Interviewer: The target is the flagellar export chaperone FliS from a Planctomycetota bacterium: MNPKNAAAAYKQDTFENAPPLKIVRMLYAGAIRFLDRAVGCDAADTSSRFAYWVGRADAIVCELRIALKEPTGGDEALKQNLDELYRFVEERLCTAMTEHSEEPVAEARSVLATLLEAWDQLQVNQVSTQP

The starting design is a 93-residue minibinder: DDDDDILDFLLDEDNIPELRRFLRRNQDEIFRLIAKEMEGGKLSPSLLRGLIKAFEIAVDYYERHPDSDANSEQRERIKKQMEELKKMLRKLQ

Structure prediction before any mutation:
């Protein structure tokens, strides 16, 4: 067994034991952090890492949207609302990469940050009993 | 930085199928909890306010960029969804 496989198994086991809402909030925070790194780059310079960091954030949003397609017993209107917002974010990030412009990143970031605040309020209101 | 290491692991191309599988298993539970909060008129005002604010960002963008026919269709759909959410919030107040 090579060391990479052992490290991957350990991280996967730790990840699977985390509360689901914490993981979703961590993905939102990660996407926002990647967009902040992108803004730190020169978007007009095609040799900068701007597109790389935008792409990392886009991958997270893509996975969040794919997960909405799972059949659940939940509210389909809520899923449609989130799907519309994720589609807006994905389009803004695509434009940022193709037009080499940071302005769409700020719009995408604002949507993600607003939703993350809403998730934070849900956790506070529920008062997690299992840390 | 430790959160970055976990995100790097999750977003590695070799681990995308595992991330997707994990999200599928756990997102079902998350959505059930959220749907439970909204069922029977027990809606979370903080979630409704967050969704409305997010839609307002998108609407504001479309109003600043009126030149695209595609923008007008998406703008109208987003406006309708936003108004439905505002109705729900008013019923809770």
């Amino acid at each position: 067994m090579n060391p990479k496989n052992a490290a991957a198994a350990y991280k996967q086991d730790t990840f699977e034991n985390a509360p689901p809402l914490k993981i979703v909030r961590m993905l939102y925070a990660g996407a926002i952090r990647f967009l902040d790194r992108a803004v730190g780059c020169d978007a007009a310079d095609t040799s900068s890492r701007f597109a790389y960091w935008v792409g990392r954030a886009d991958a997270i949003v893509c996975e969040l949207r794919i997960a909405l397609k799972e059949p659940t017993g939940g509210d389909e209107a809520l899923k449609q609302n989130l799907d519309e917002l994720y589609r807006f974010v994905e389009e803004r990030l695509c434009t940022a990469m193709t037009e080499h412009s940071e302005e769409p990143v700020a719009e995408a970031r604002s949507v993600l940050a607003t939703l993350l605040e809403a998730w934070d309020q849900l956790q506070v209101n529920q008062v997690s009993t299992q840390p | 930085d430790d959160d970055d290491d976990i995100l790097d692991f999750l977003l590695d191309e070799d681990n995308i199928p595992e991330l997707r599988r994990f999200l599928r298993r756990n997102q079902d539970e998350i959505f059930r909890l959220i749907a439970k909060e909204m069922e029977g008129g027990k809606l979370s005002p903080s979630l409704l306010r967050g969704l409305i604010k997010a839609f307002e960002i998108a609407v504001d963008y479309y109003e600043r960029h009126p030149d695209s026919d595609a923008n007008s269709e998406q703008r109208e759909r987003i406006k309708k969804q936003m108004e439905e959410l505002k109705k729900m919030l008013r019923k809770l107040q």

Where does it sit?

Designer: Across a mostly helical surface. Binder helix 1 lies by target F15, R33, R37 and R56, and helix 2 runs past target P20, L27, E63 and L78. Helix 3 covers target L85, F88 and T114, while helix 4 meets target N81 and E84. All the structures and binding effects discussed here are computed predictions, not measurements. Each variant is made from the best design so far, the reference, and compared with it.

Interviewer: What happens with D to Y at position 4 and F to D at position 31?

Designer: Predicted binding is about the same, so the reference stays. In helix 1, Y4 gives up salt bridges to target R33 and R37 and rests on target K11. In helix 2, F31 lay against target L68, K79 and L82; D31 instead hydrogen-bonds to target T72 and pairs with K79. Polar contacts may offset the lost packing.

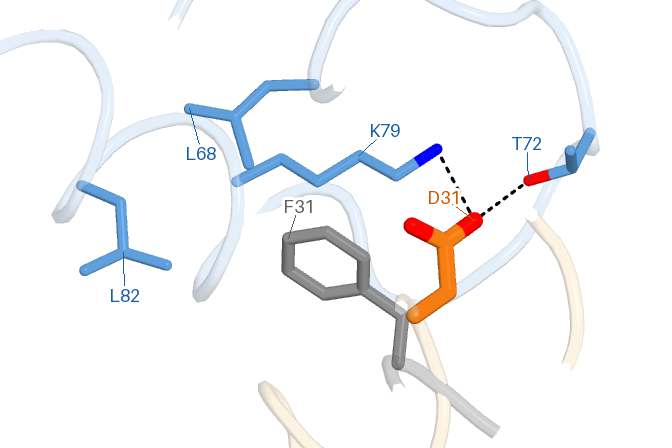
F to D at position 31, with the old side chain gray, the new one orange, and target L68, T72, K79 and L82 blue. In every panel, a dashed line is a polar contact in that particular model; the text counts only contacts that most of the models share.

Interviewer: And I to A at position 30 with A to R at position 54?

Designer: That variant is predicted to bind far worse and is dropped. Binder I30 touched target P20 and L21, and binder A54 nestled against target L85, T114 and L115. The variant cannot be placed reliably. Arginine may crowd a tight, largely nonpolar spot, or alanine may leave a gap.

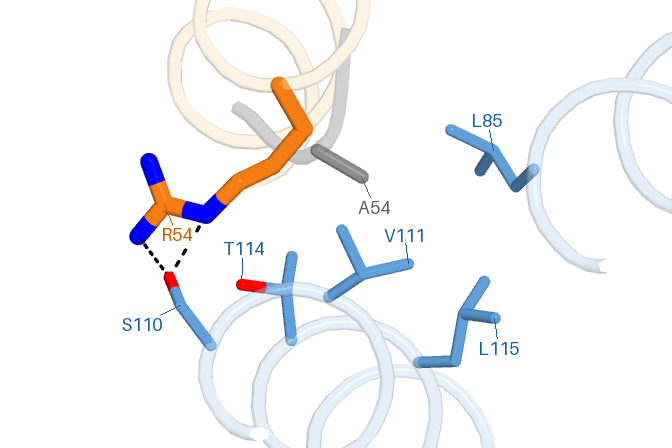
A to R at position 54, with target L85, T114 and L115.

Interviewer: L to N at position 23, E to I at position 37 and A to V at position 54?

Designer: It is a far poorer predicted binder, also dropped, with no dependable bound structure. Binder L23 lay against target L27 and E63, and binder E37 hydrogen-bonded to target Q126. Asparagine is less hydrophobic, isoleucine lacks a hydrogen-bonding side chain, and valine needs more room than alanine. Any of these could contribute.

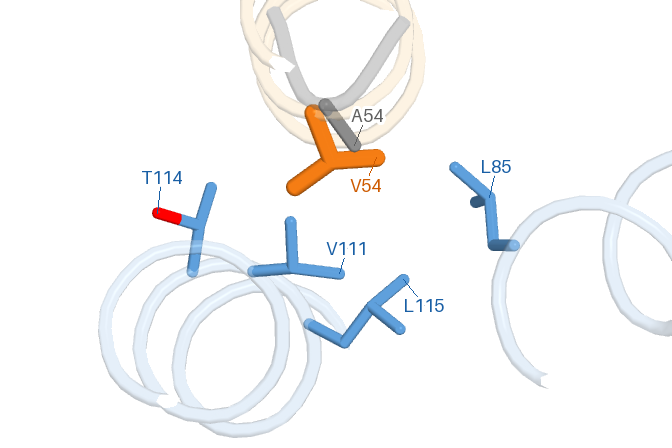
A to V at position 54, with target L85, V111, T114 and L115.

Interviewer: What about L to M at position 51 and Q to R at position 74?

Designer: It scores level with the reference and is not kept. Both positions were marginal contacts. In helix 3, M51 settles against target L78, while R74 in helix 4 only grazes target E84 and E91.

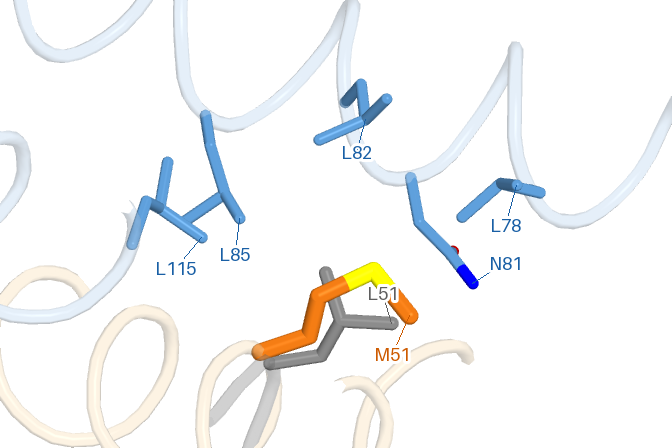
L to M at position 51, with target L78, L82 and L85.

Interviewer: D to Y at position 4 with A to Q at position 58?

Designer: The prediction hardly moves, and neither is retained. Binder Y4 loses the salt bridges and finds no lasting partner. Binder Q58 keeps alanine's contact with target F88 and adds a hydrogen bond to target E84, so there seems to be room for a longer side chain.

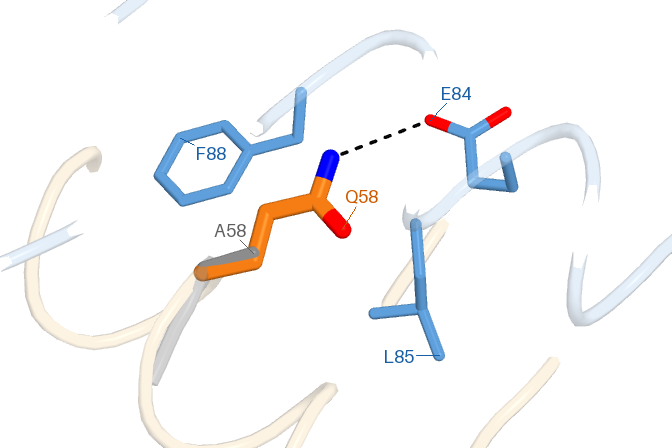
A to Q at position 58, with target E84, L85 and F88.

Interviewer: Q to I at position 27 and Y to W at position 62?

Designer: It ties in silico, leaving the reference in place. Binder position 27 only skims the surface near target A67 either way. Binder W62 leans on target F88 as tyrosine did, suggesting either aromatic serves.

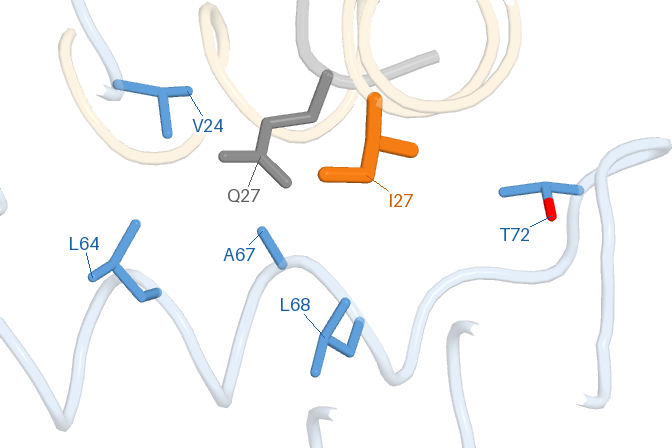
Q to I at position 27, with target L64, A67 and L68.

Interviewer: L to I at position 10 and F to K at position 55?

Designer: It is about as likely to bind, by the model, and is set aside. Binder I10 preserves the contact with target F15. Binder K55 still lies along target N81 and L85 and now hydrogen-bonds to N81, its long carbon chain perhaps standing in for the ring.

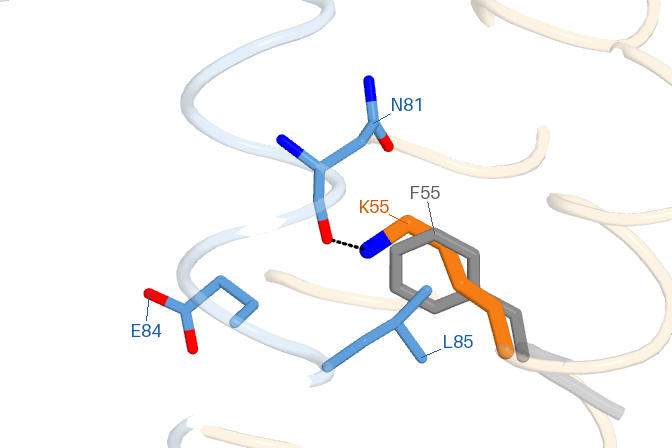
F to K at position 55, with target N81, E84 and L85.

Interviewer: How about I to F at position 57 and R to V at position 64?

Designer: Predicted binding is similar, so neither carries forward. In helix 3, F57 keeps target S110 but loses V111, and binder V64 forfeits the salt bridge to target E107. That charge pair appears dispensable here.

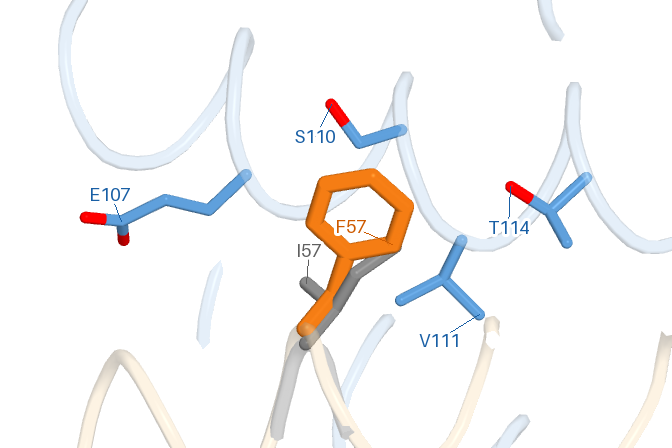
I to F at position 57, with target S110 and V111.

Interviewer: F to G at position 9, I to Q at position 34 and L to I at position 85?

Designer: It scores alongside the reference, which stands. Binder G9 loses the ring's contacts with target A8, K11 and Q12. Position 34 shifts from target L78 and W119 to L122, and position 85 stays on target N81. The contacts don't explain why shedding that packing costs so little.

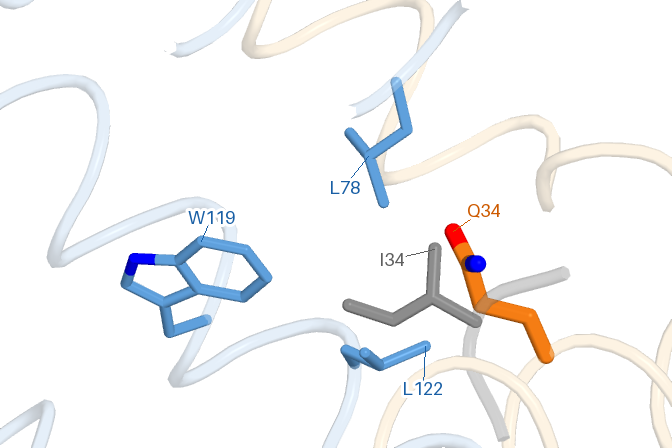
I to Q at position 34, with target L78, W119 and L122.

Interviewer: F to L at position 31 and G to K at position 50?

Designer: This variant is predicted to bind better and becomes the reference. Binder L31 trades phenylalanine's contacts with target L68 and L82 for L78, keeping K79. In helix 3, G50 scarcely reached the target, whereas K50 lies across target E117 and A118 and forms a salt bridge with E117. A long, positive side chain plausibly suits that acidic spot, though either substitution could be responsible.

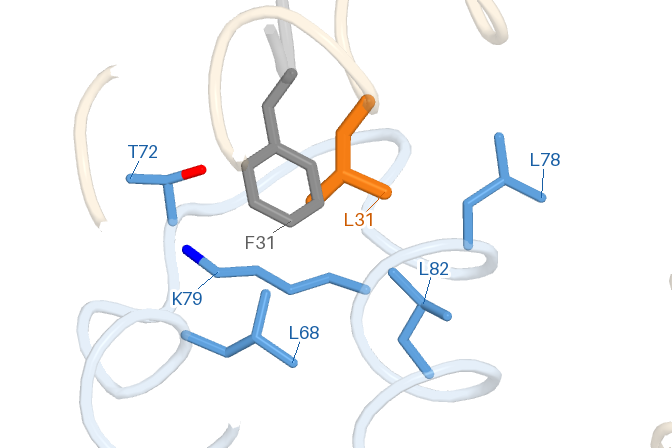
F to L at position 31, with target L68, L78, K79 and L82.

Interviewer: N to A at position 26, R to K at position 32 and L to F at position 47?

Designer: It outperforms the reference in silico, and all three carry forward. Binder L47 touched target A118; F47 also reaches target W119 and L122, a hydrophobic patch that probably suits the larger ring. Binder A26 rests on target P20, where asparagine in the reference made only glancing contacts. Position 32 has no stable partner before or after. Their separate contributions are unknown.

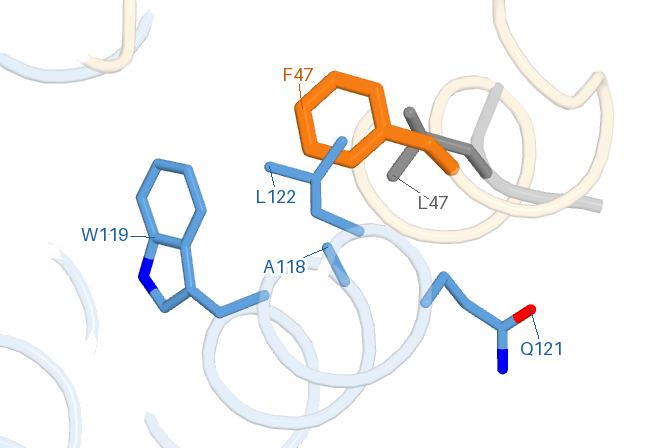
L to F at position 47, with target A118, W119 and L122.

Interviewer: D to E at position 28 and R to K at position 64?

Designer: It is an equivalent predicted binder and is not adopted. The longer E28 in helix 2 reaches target T72, while binder K64 loses the salt bridge to target E107 despite keeping its charge.

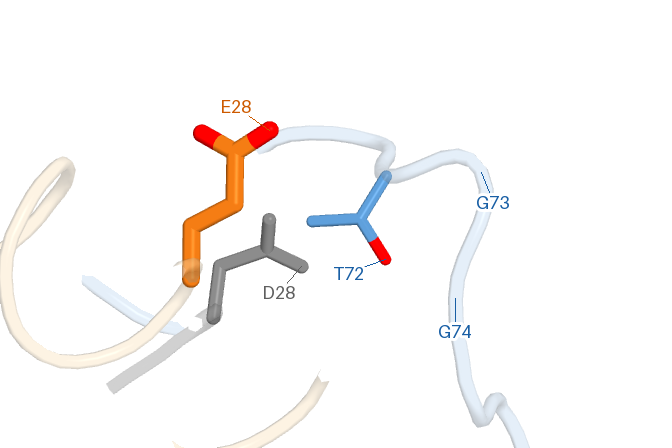
D to E at position 28, with target T72, G73 and G74.

Interviewer: D to R at position 4, R to Y at position 24 and I to T at position 30?

Designer: It scores about the same, so the reference holds. Binder R4 loses the pairing with target R33 and R37. Binder Y24 lies on target A67 and E70 without arginine's salt bridge to E70, and position 30 moves from target P20 and L21 to W119. New contacts, including a salt bridge from binder D28 to target K79, may compensate.

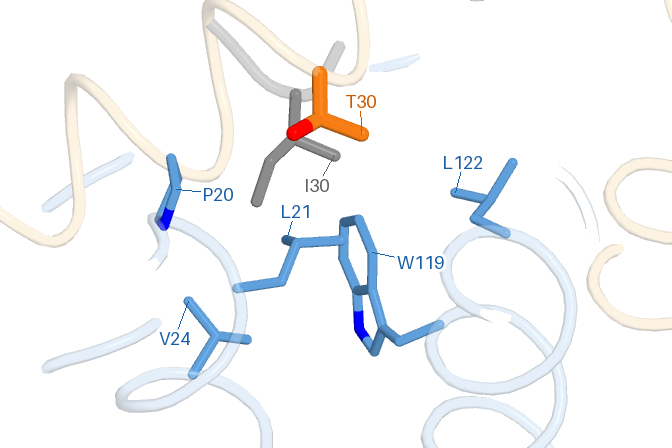
I to T at position 30, with target P20, L21 and W119.

Interviewer: E to A at position 29 and Y to R at position 61?

Designer: Predicted binding is essentially unchanged, and neither is kept. Binder A29 largely lets go of target P20. Binder R61 covers target F88, R92 and E107 as tyrosine did. It gains a salt bridge to E107, but swaps a hydrogen bond to R92 for a close approach of like charges, effects that may cancel.

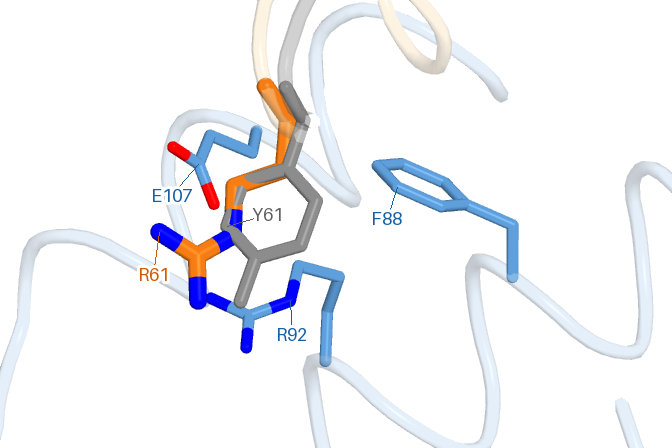
Y to R at position 61, with target F88, R92 and E107.

Interviewer: What of L to F at position 23 and A to G at position 58?

Designer: It scores below the reference and is discarded. Binder L23 fitted among target L27, E63, L64 and A67; F23 keeps only L27 of these and picks up target I23. Binder G58 nearly loses target F88, and binder I16 comes off target E63. The ring may fit poorly, or glycine may loosen helix 3.

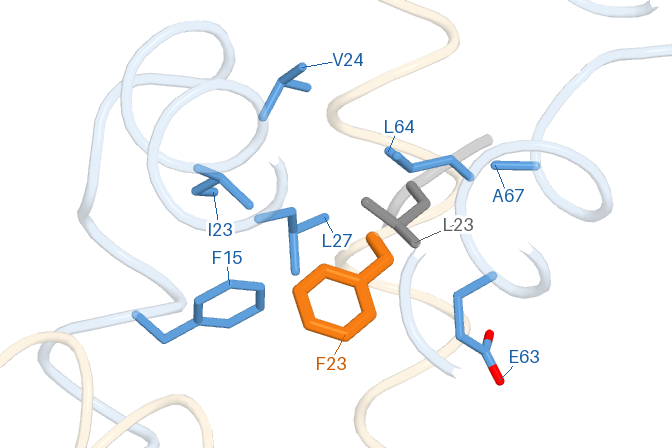
L to F at position 23, with target I23, L27, E63, L64 and A67.

Interviewer: D to E at position 4, I to Y at position 16 and F to Y at position 55?

Designer: It is less likely to bind, by the model, so the reference stays. Binder E4 pairs with target R37 but no longer R33, and binder Y16 mostly loses isoleucine's contact with target E63. Binder Y55 keeps its packing and hydrogen-bonds to target N81, while binder Q81 stops doing so. Positions 4 and 55 tolerated other substitutions, which casts suspicion on position 16 without proving it.

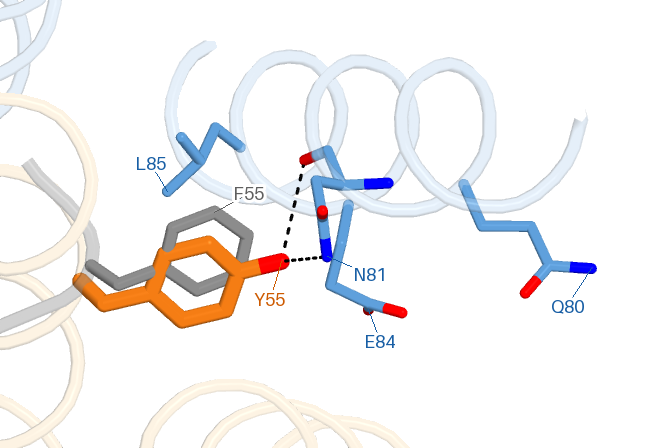
F to Y at position 55, with target N81, E84 and L85.

Interviewer: D to E at position 8, L to F at position 11 and Q to L at position 81?

Designer: It matches the reference in silico and goes no further. Binder E8 preserves the salt bridge to target R56, and binder F11 extends from target I60 to A59 and E63. Binder L81 touches target Q80 and E84 but loses glutamine's hydrogen bonds to target N81 and E84. Extra packing may balance that loss.

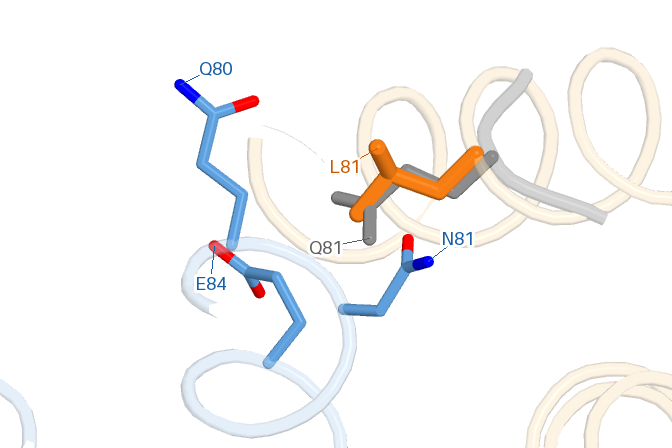
Q to L at position 81, with target Q80, N81 and E84.

Interviewer: L to I at position 7 and S to P at position 44?

Designer: It is a better predicted binder and becomes the reference. In helix 1, L7 touched target G30 and F34; the branched I7 sits against target F34 and I60, while binder L11 leaves I60. Loop position 44 stays at the fringe, but proline may stiffen the approach to helix 3, where S46 gains a hydrogen bond to target Q121. Neither substitution can be credited alone.

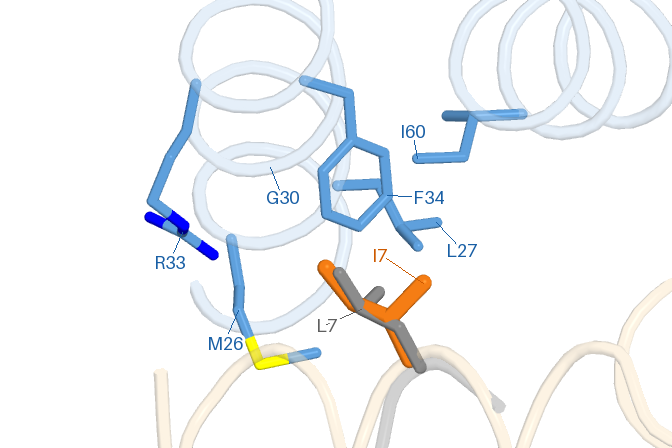
L to I at position 7, with target G30, F34 and I60.

Interviewer: Which design is best overall?

Designer: That one, which is predicted to bind far better than the start. It carries L to I at position 7, N to A at position 26, F to L at position 31, R to K at position 32, S to P at position 44, L to F at position 47 and G to K at position 50.

Its sequence is: DDDDDIIDFLLDEDNIPELRRFLRRAQDEILKLIAKEMEGGKLPPSFLRKLIKAFEIAVDYYERHPDSDANSEQRERIKKQMEELKKMLRKLQ

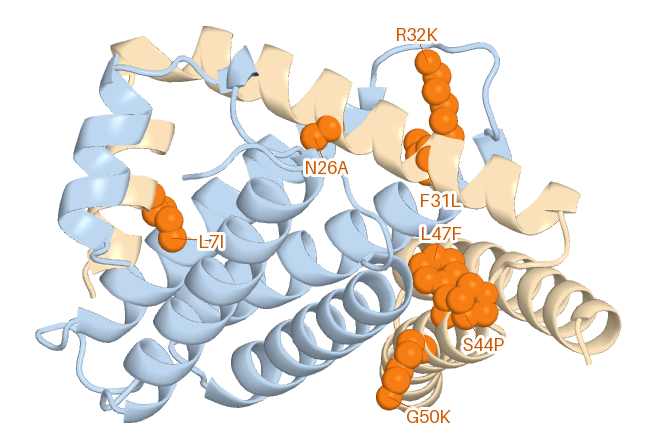
The whole final complex, with the target pale blue, the binder pale orange and side chains that differ from the start as orange spheres.

Interviewer: So what does this target want from a binder?

Designer: The predictions favor nonpolar side chains sized to each patch: isoleucine at position 7 against target F34 and I60, leucine at 23 by target L27 and L64, leucine at 31 on target L78, and phenylalanine at 47 over target W119 and L122. They favor small alanines at 26 and 54, lysine at 50 facing target E117, and proline in the loop at 44. Target F88 accepts varied partners at binder positions 58, 61 and 62, and the salt bridges from binder positions 4, 24 and 64 seem replaceable.

Because the substitutions came in groups, these preferences are inferences, as are the warnings. The predictions argue against added bulk at binder position 54, a polar or aromatic residue at 23, alanine at 30, glycine at 58 and tyrosine at 16.